Changing a minibinder against prophage PSSB64-02, one residue at a time

The target is a protein from prophage PSSB64-02, and the sequence used here may represent a single domain of it. The binder is a helical minibinder of 79 residues.

Target sequence: MTDKISVNCQAKLTEAITCLTTMYRDKKFVVVSLRPGKDRTLDQNRLWFGMYKRIAEMTQIGDAADARRYCKLHFGVQILLNEDAGFQAEWYRVMRHLPYETKLAMMGECHLFGPDGFPVTSLFNRAQGINYTERIATYFTGQGVVFTDLLSKEAA

Starting binder: MSKFRREFKRLQQEAINSVGSPELEKNARKFMRALKKSPLSDGLVEPLSNRLQEIVDSGDEEKLKAFFADLNKLVFGEQ

Predicted starting complex, target first:
């Protein structure tokens, strides 16, 4: 089942060791492939957090959590609606009828989904994550927000 | 009103009633099986089940009630 474990924290390291130990006990022959991570998902999450903070500092949207909710709903959901027919069908079935403020609130900490809210950015492939970053940057740069320091780090 | 809706809510109440007892884990698992039979896709069922397990592990009755109330709004369109 789990053929690949990305190790970017102590908990995932423990998981990987446990999985390897269990597999060896069961199979006696295990091929292990290790490579240094190029986990752009972790780097993307750091970038997005920085962008949300910058938006909160430089606009009237609220705090970083407000910026995150706005970006997820207005850019992230739209990417998935355009590119994921399964997501689109379910969104129309269960989310479309909810009031705007309810949809917005669900994008962050809420009872149903906990601290991260409705799963949006976690569903992205790499290209979708890049598109999301670009949509945020385009929209908020047009409102005077400056991201150049954050985006130049990502390009390096 | 459907038999699924009644059973879905009955299992919720059974789980709520068992907060603080060893039966809570069993009752939460029963509800999670019912959640898999709901109209929701696996893409929503999995994170919802994970969240429910977190609340069950905490033993927080008020979070459990709030979770189920919001879940009924999502599944049945209740306001």

The site combines helical target residues, including E90 and V94, with a loop region from E109 to P119. Binder helices 3 and 4 gather around target H111, L112 and F113, while binder loop residue S41 hydrogen-bonds to target E90.

All structures and binding effects described here are computed predictions, not measurements. Each variant is made from, and compared with, the best design so far, called the parent.

1. R51K seems, in the model, to help binding greatly. In helix 3, the arginine hydrogen-bonds to the backbone of target H111 and lies against L112, F113 and G114. Lysine gives up that bond and the G114 contact, resting against target H111, L112 and F113, while binder D70 settles against H111 too. The slimmer cation may fit this loop better than arginine's broad guanidinium group. This variant becomes the parent.

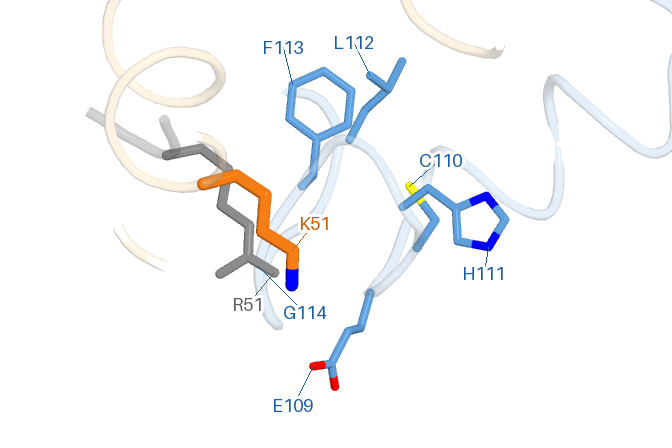
R51K, with the old side chain in gray, the new one in orange, and target residues E109 to G114 in blue. Only one of the repeated predictions is pictured each time, with dashes for its possible hydrogen bonds; some don't hold up in repeat predictions, and the text doesn't count them.

2. V75L looks like a large step backward in predicted binding. Neither side chain at this helix 4 position keeps a steady hold on the target. Elsewhere, binder K51 trades target F113 for G114, and binder D70 loses its packing against target H111. The larger leucine may shift the helices indirectly. V75 stays.

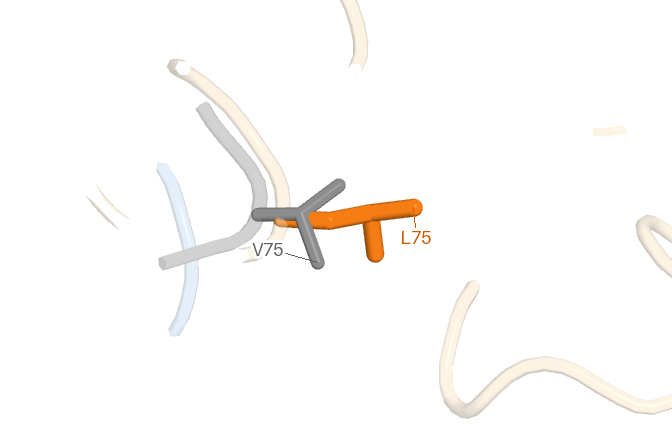
V75L, with no target residue near enough to draw.

3. The computed effect of P47V on binding is strongly detrimental. The proline, in helix 3, sits against target F113, and proline rings often pair well with aromatic faces. The valine variant cannot be placed reliably on the target, so its contacts are unknown, but being nonpolar does not appear to be enough here.

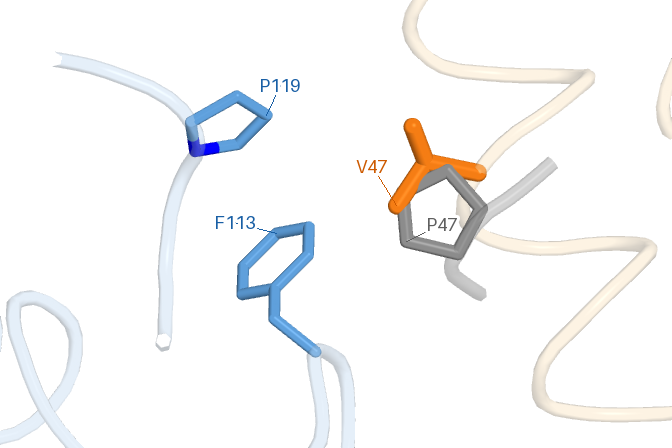
P47V beside target F113 and P119.

4. D70E, compared with the parent, is predicted to reduce affinity sharply. From helix 4, the aspartate hydrogen-bonds to target H111 and touches both H111 and L112. Glutamate keeps the charge but adds a methylene, and no dependable bound arrangement emerges. The reach of the carboxylate probably matters.

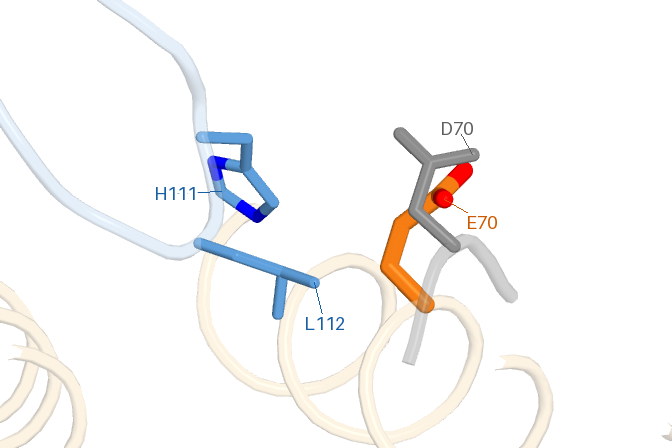
D70E beside target H111 and L112.

5. L64A seems to hurt modelled binding badly. Neither leucine nor alanine at this helix 4 position makes lasting contact with the target, so the contacts do not explain the result. One possibility is that the leucine supports the binder's own fold.

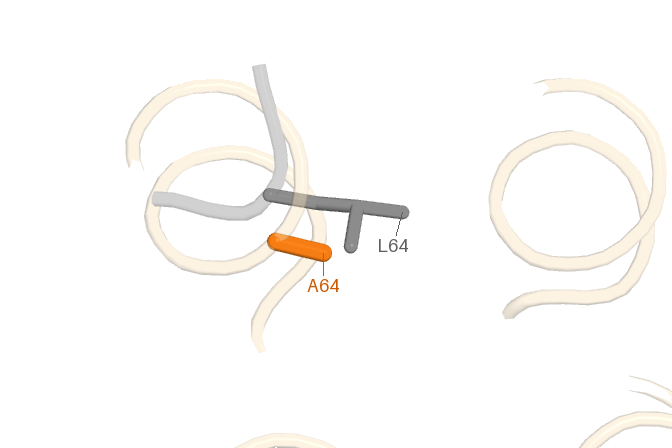
L64A, with no target residue within drawing distance.

6. P47D looks like a major setback in the prediction. A charged group replaces the helix 3 ring that meets target F113, and the binder's placement becomes uncertain. Since valine also fares poorly, proline's shape or its restraint on the backbone may be what counts.

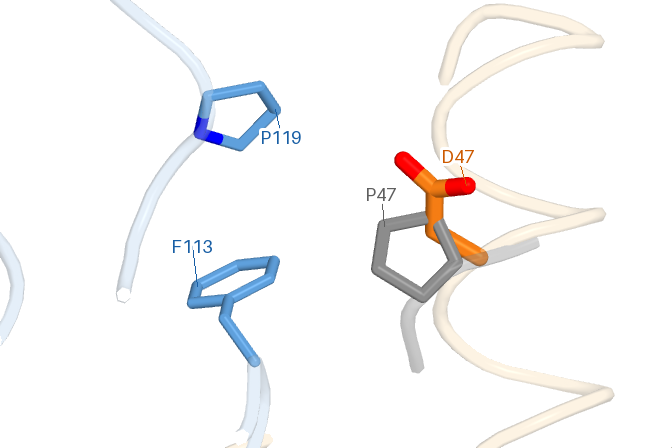
P47D beside target F113 and P119.

7. The predicted effect of S21D on binding is very unfavorable. This binder loop position has no stable target contact before or after. Binder S38 gains a hydrogen bond to target R93 and binder L74 reaches target F113, but binder K51 loses F113. The change seems to act at a distance, and an added hydrogen bond does not guarantee a better design.

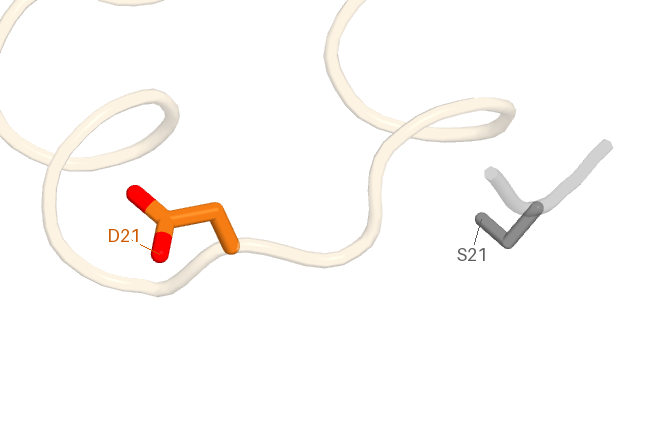
S21D, with the old binder laid onto the new pose and no target residue close enough to show.

8. S49V is predicted to enhance affinity over the parent. Neither residue at this helix 3 position steadily touches the target, and the only contact difference is that binder K51 no longer leans on target H111. That does not explain the gain, though valine might improve packing within the binder. The parent now carries R51K+S49V.

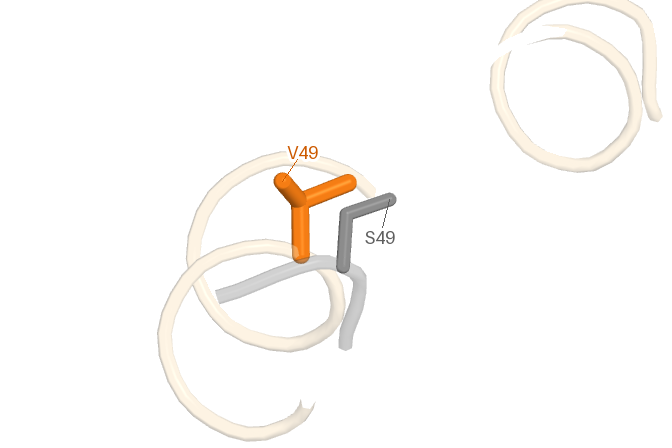
S49V, with no target residue near enough to draw.

9. L71A seems to do great harm to computed binding. In this parent, the helix 4 leucine only grazes target L112, as does alanine, so the interface offers little explanation. As with L64A, shrinking a large nonpolar side chain may leave a gap inside the binder.

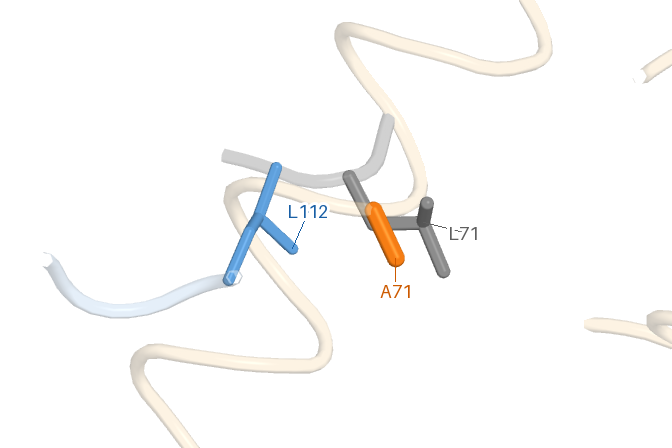
L71A beside target L112.

10. A66E looks like a big step backward for predicted affinity. Both side chains meet target H111 from helix 4. With glutamate, binder K51 regains target H111 but loses F113, binder P47 parts from target P119, and binder D70 no longer nestles against H111. A longer, charged side chain may unsettle the fit along the loop.

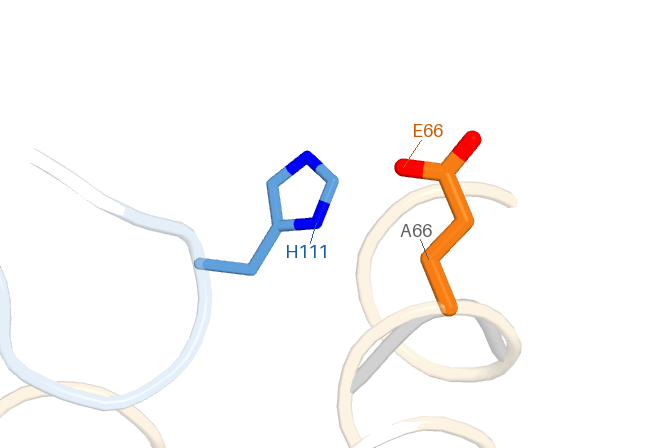
A66E beside target H111, with the old binder laid onto the new pose.

11. The modelled effect of F67L on binding is severely detrimental. The helix 4 phenylalanine presses against target L112, whereas the leucine variant yields no trustworthy complex. Leucine is also hydrophobic, which suggests that the ring's size or flat shape helps seat the target side chain.

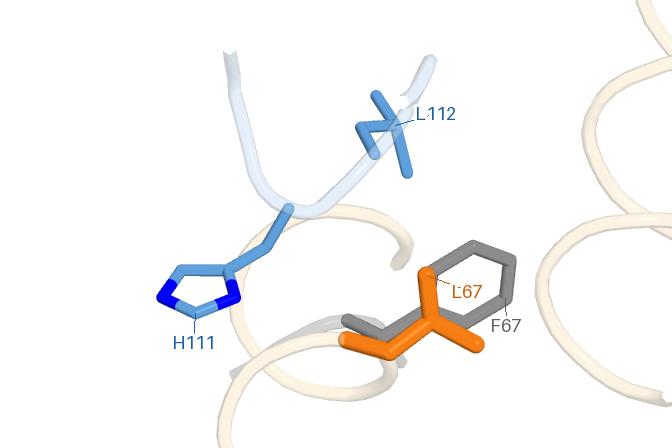
F67L beside target H111 and L112.

12. K51W, set against the parent, is expected to lower affinity greatly. In this parent, the helix 3 lysine forms a salt bridge with target E109 and lies along L112 and F113. Tryptophan keeps those nonpolar contacts, adds target G114 and P115, and hydrogen-bonds to the H111 backbone, but loses the salt bridge. Wider coverage apparently cannot replace a slender side chain with a well-placed charge.

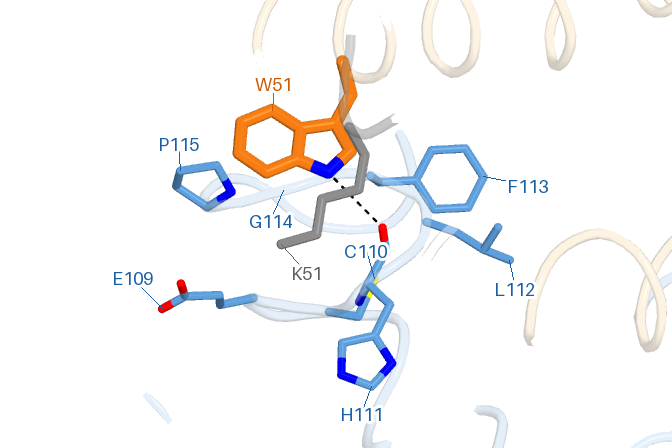
K51W beside target residues E109 to P115.

13. S41G seems to hurt predicted binding considerably. This loop serine holds target E90 through both backbone and side-chain hydrogen bonds. With glycine, the model settles on no convincing placement. Losing the hydroxyl and loosening the backbone could each weaken this anchor.

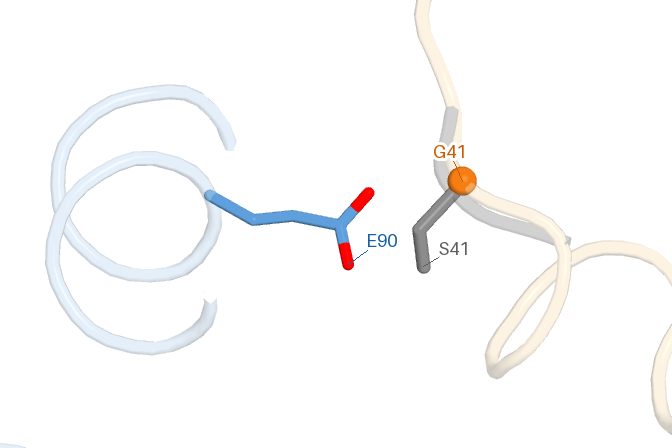
S41G beside target E90, with the variant laid onto the parent's pose.

14. K51R looks like a large loss in modelled affinity. Restoring the original helix 3 arginine brings back the hydrogen bond to the target H111 backbone and the contact with G114, while the salt bridge to target E109 disappears. Positive charge alone thus seems insufficient. Arginine and tryptophan make similar contacts here, and both fall far behind lysine.

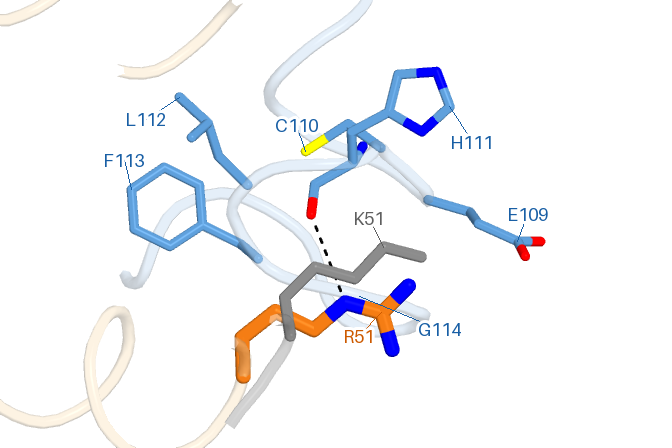
K51R beside target residues E109 to G114.

15. The effect of A66S on computed binding is strongly adverse. The helix 4 alanine offers target H111 a small nonpolar surface, and the serine variant has no reliable bound structure to inspect. Together with A66E, this suggests that the position tolerates polarity poorly, even in a small side chain.

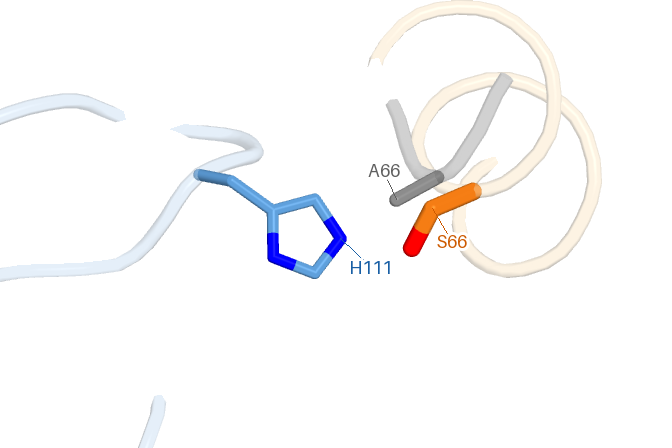
A66S beside target H111.

16. D70M is predicted to bind far more weakly than the parent. Methionine still touches target L112 from helix 4 but gives up both the hydrogen bond and the packing with H111. Binder K51 and K63 pick up H111 contacts, including a backbone hydrogen bond for K63. Meanwhile, binder P47, K51 and A66 lose target P119, F113 and H111, respectively. Taken with D70E, this points to a need for a short hydrogen-bonding side chain.

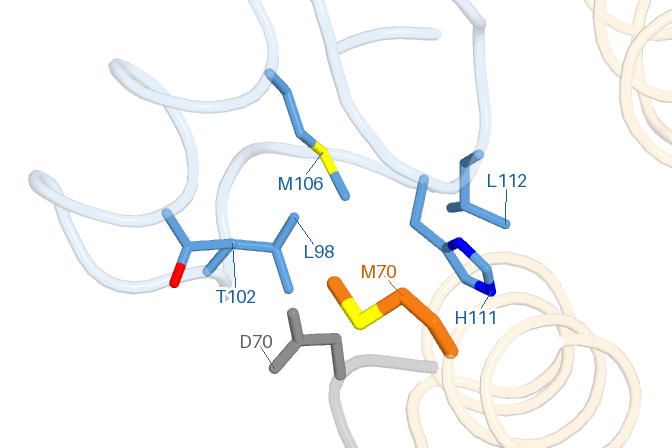
D70M among target L98, T102, M106, H111 and L112.

17. L44K seems, by prediction, to damage binding heavily. The helix 3 leucine fits against target E90, F113, F118 and P119, a largely nonpolar patch. The lysine variant cannot be positioned with confidence. Although lysine could in principle pair with target E90, burying its charge among those rings is probably too costly.

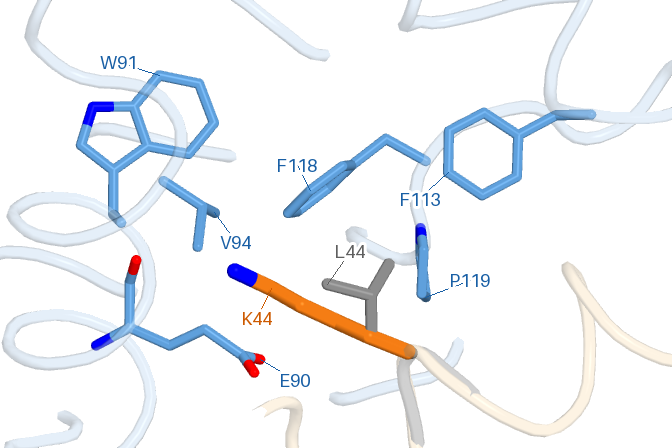
L44K among target E90, W91, V94, F113, F118 and P119, with the variant laid onto the parent's pose.

The best design overall is R51K+S49V. It is predicted to bind far better than the starting binder, and its interface is modelled with confidence.

Final binder: MSKFRREFKRLQQEAINSVGSPELEKNARKFMRALKKSPLSDGLVEPLVNKLQEIVDSGDEEKLKAFFADLNKLVFGEQ

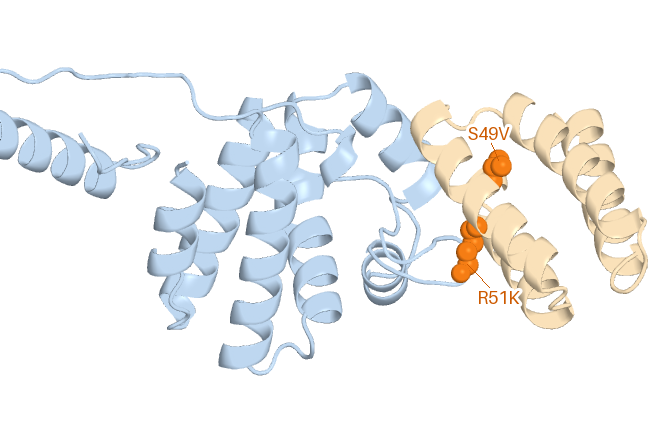
The final complex, with the target in pale blue, the binder in pale orange, and the side chains changed by R51K+S49V as orange spheres.

The predictions favor a binder that surrounds target L112 and F113 with closely fitted nonpolar side chains. From helix 3, leucine at 44 covers the patch around target F113 and F118, and proline at 47 meets F113 and P119. From helix 4, phenylalanine at 67 meets target L112, and a small alanine at 66 sits against H111. Binder L48 also touches target L112 and F113, and binder L74 touches target V94, though neither position is tested.

Around that center, the favored polar residues are serine at 41 for target E90, lysine at 51 for target E109, and a short aspartate at 70 for target H111. At binder positions with little or no target contact, the predictions prefer V49 and the original S21, L64, L71 and V75. They argue against charge at binder positions 44 and 47, polarity at 66, bulkier groups at 51, longer ones at 70, and trimming the leucines at 64 and 71. Even conservative changes such as D70E, F67L and V75L carry large predicted costs, so shape appears to matter here as much as chemical class.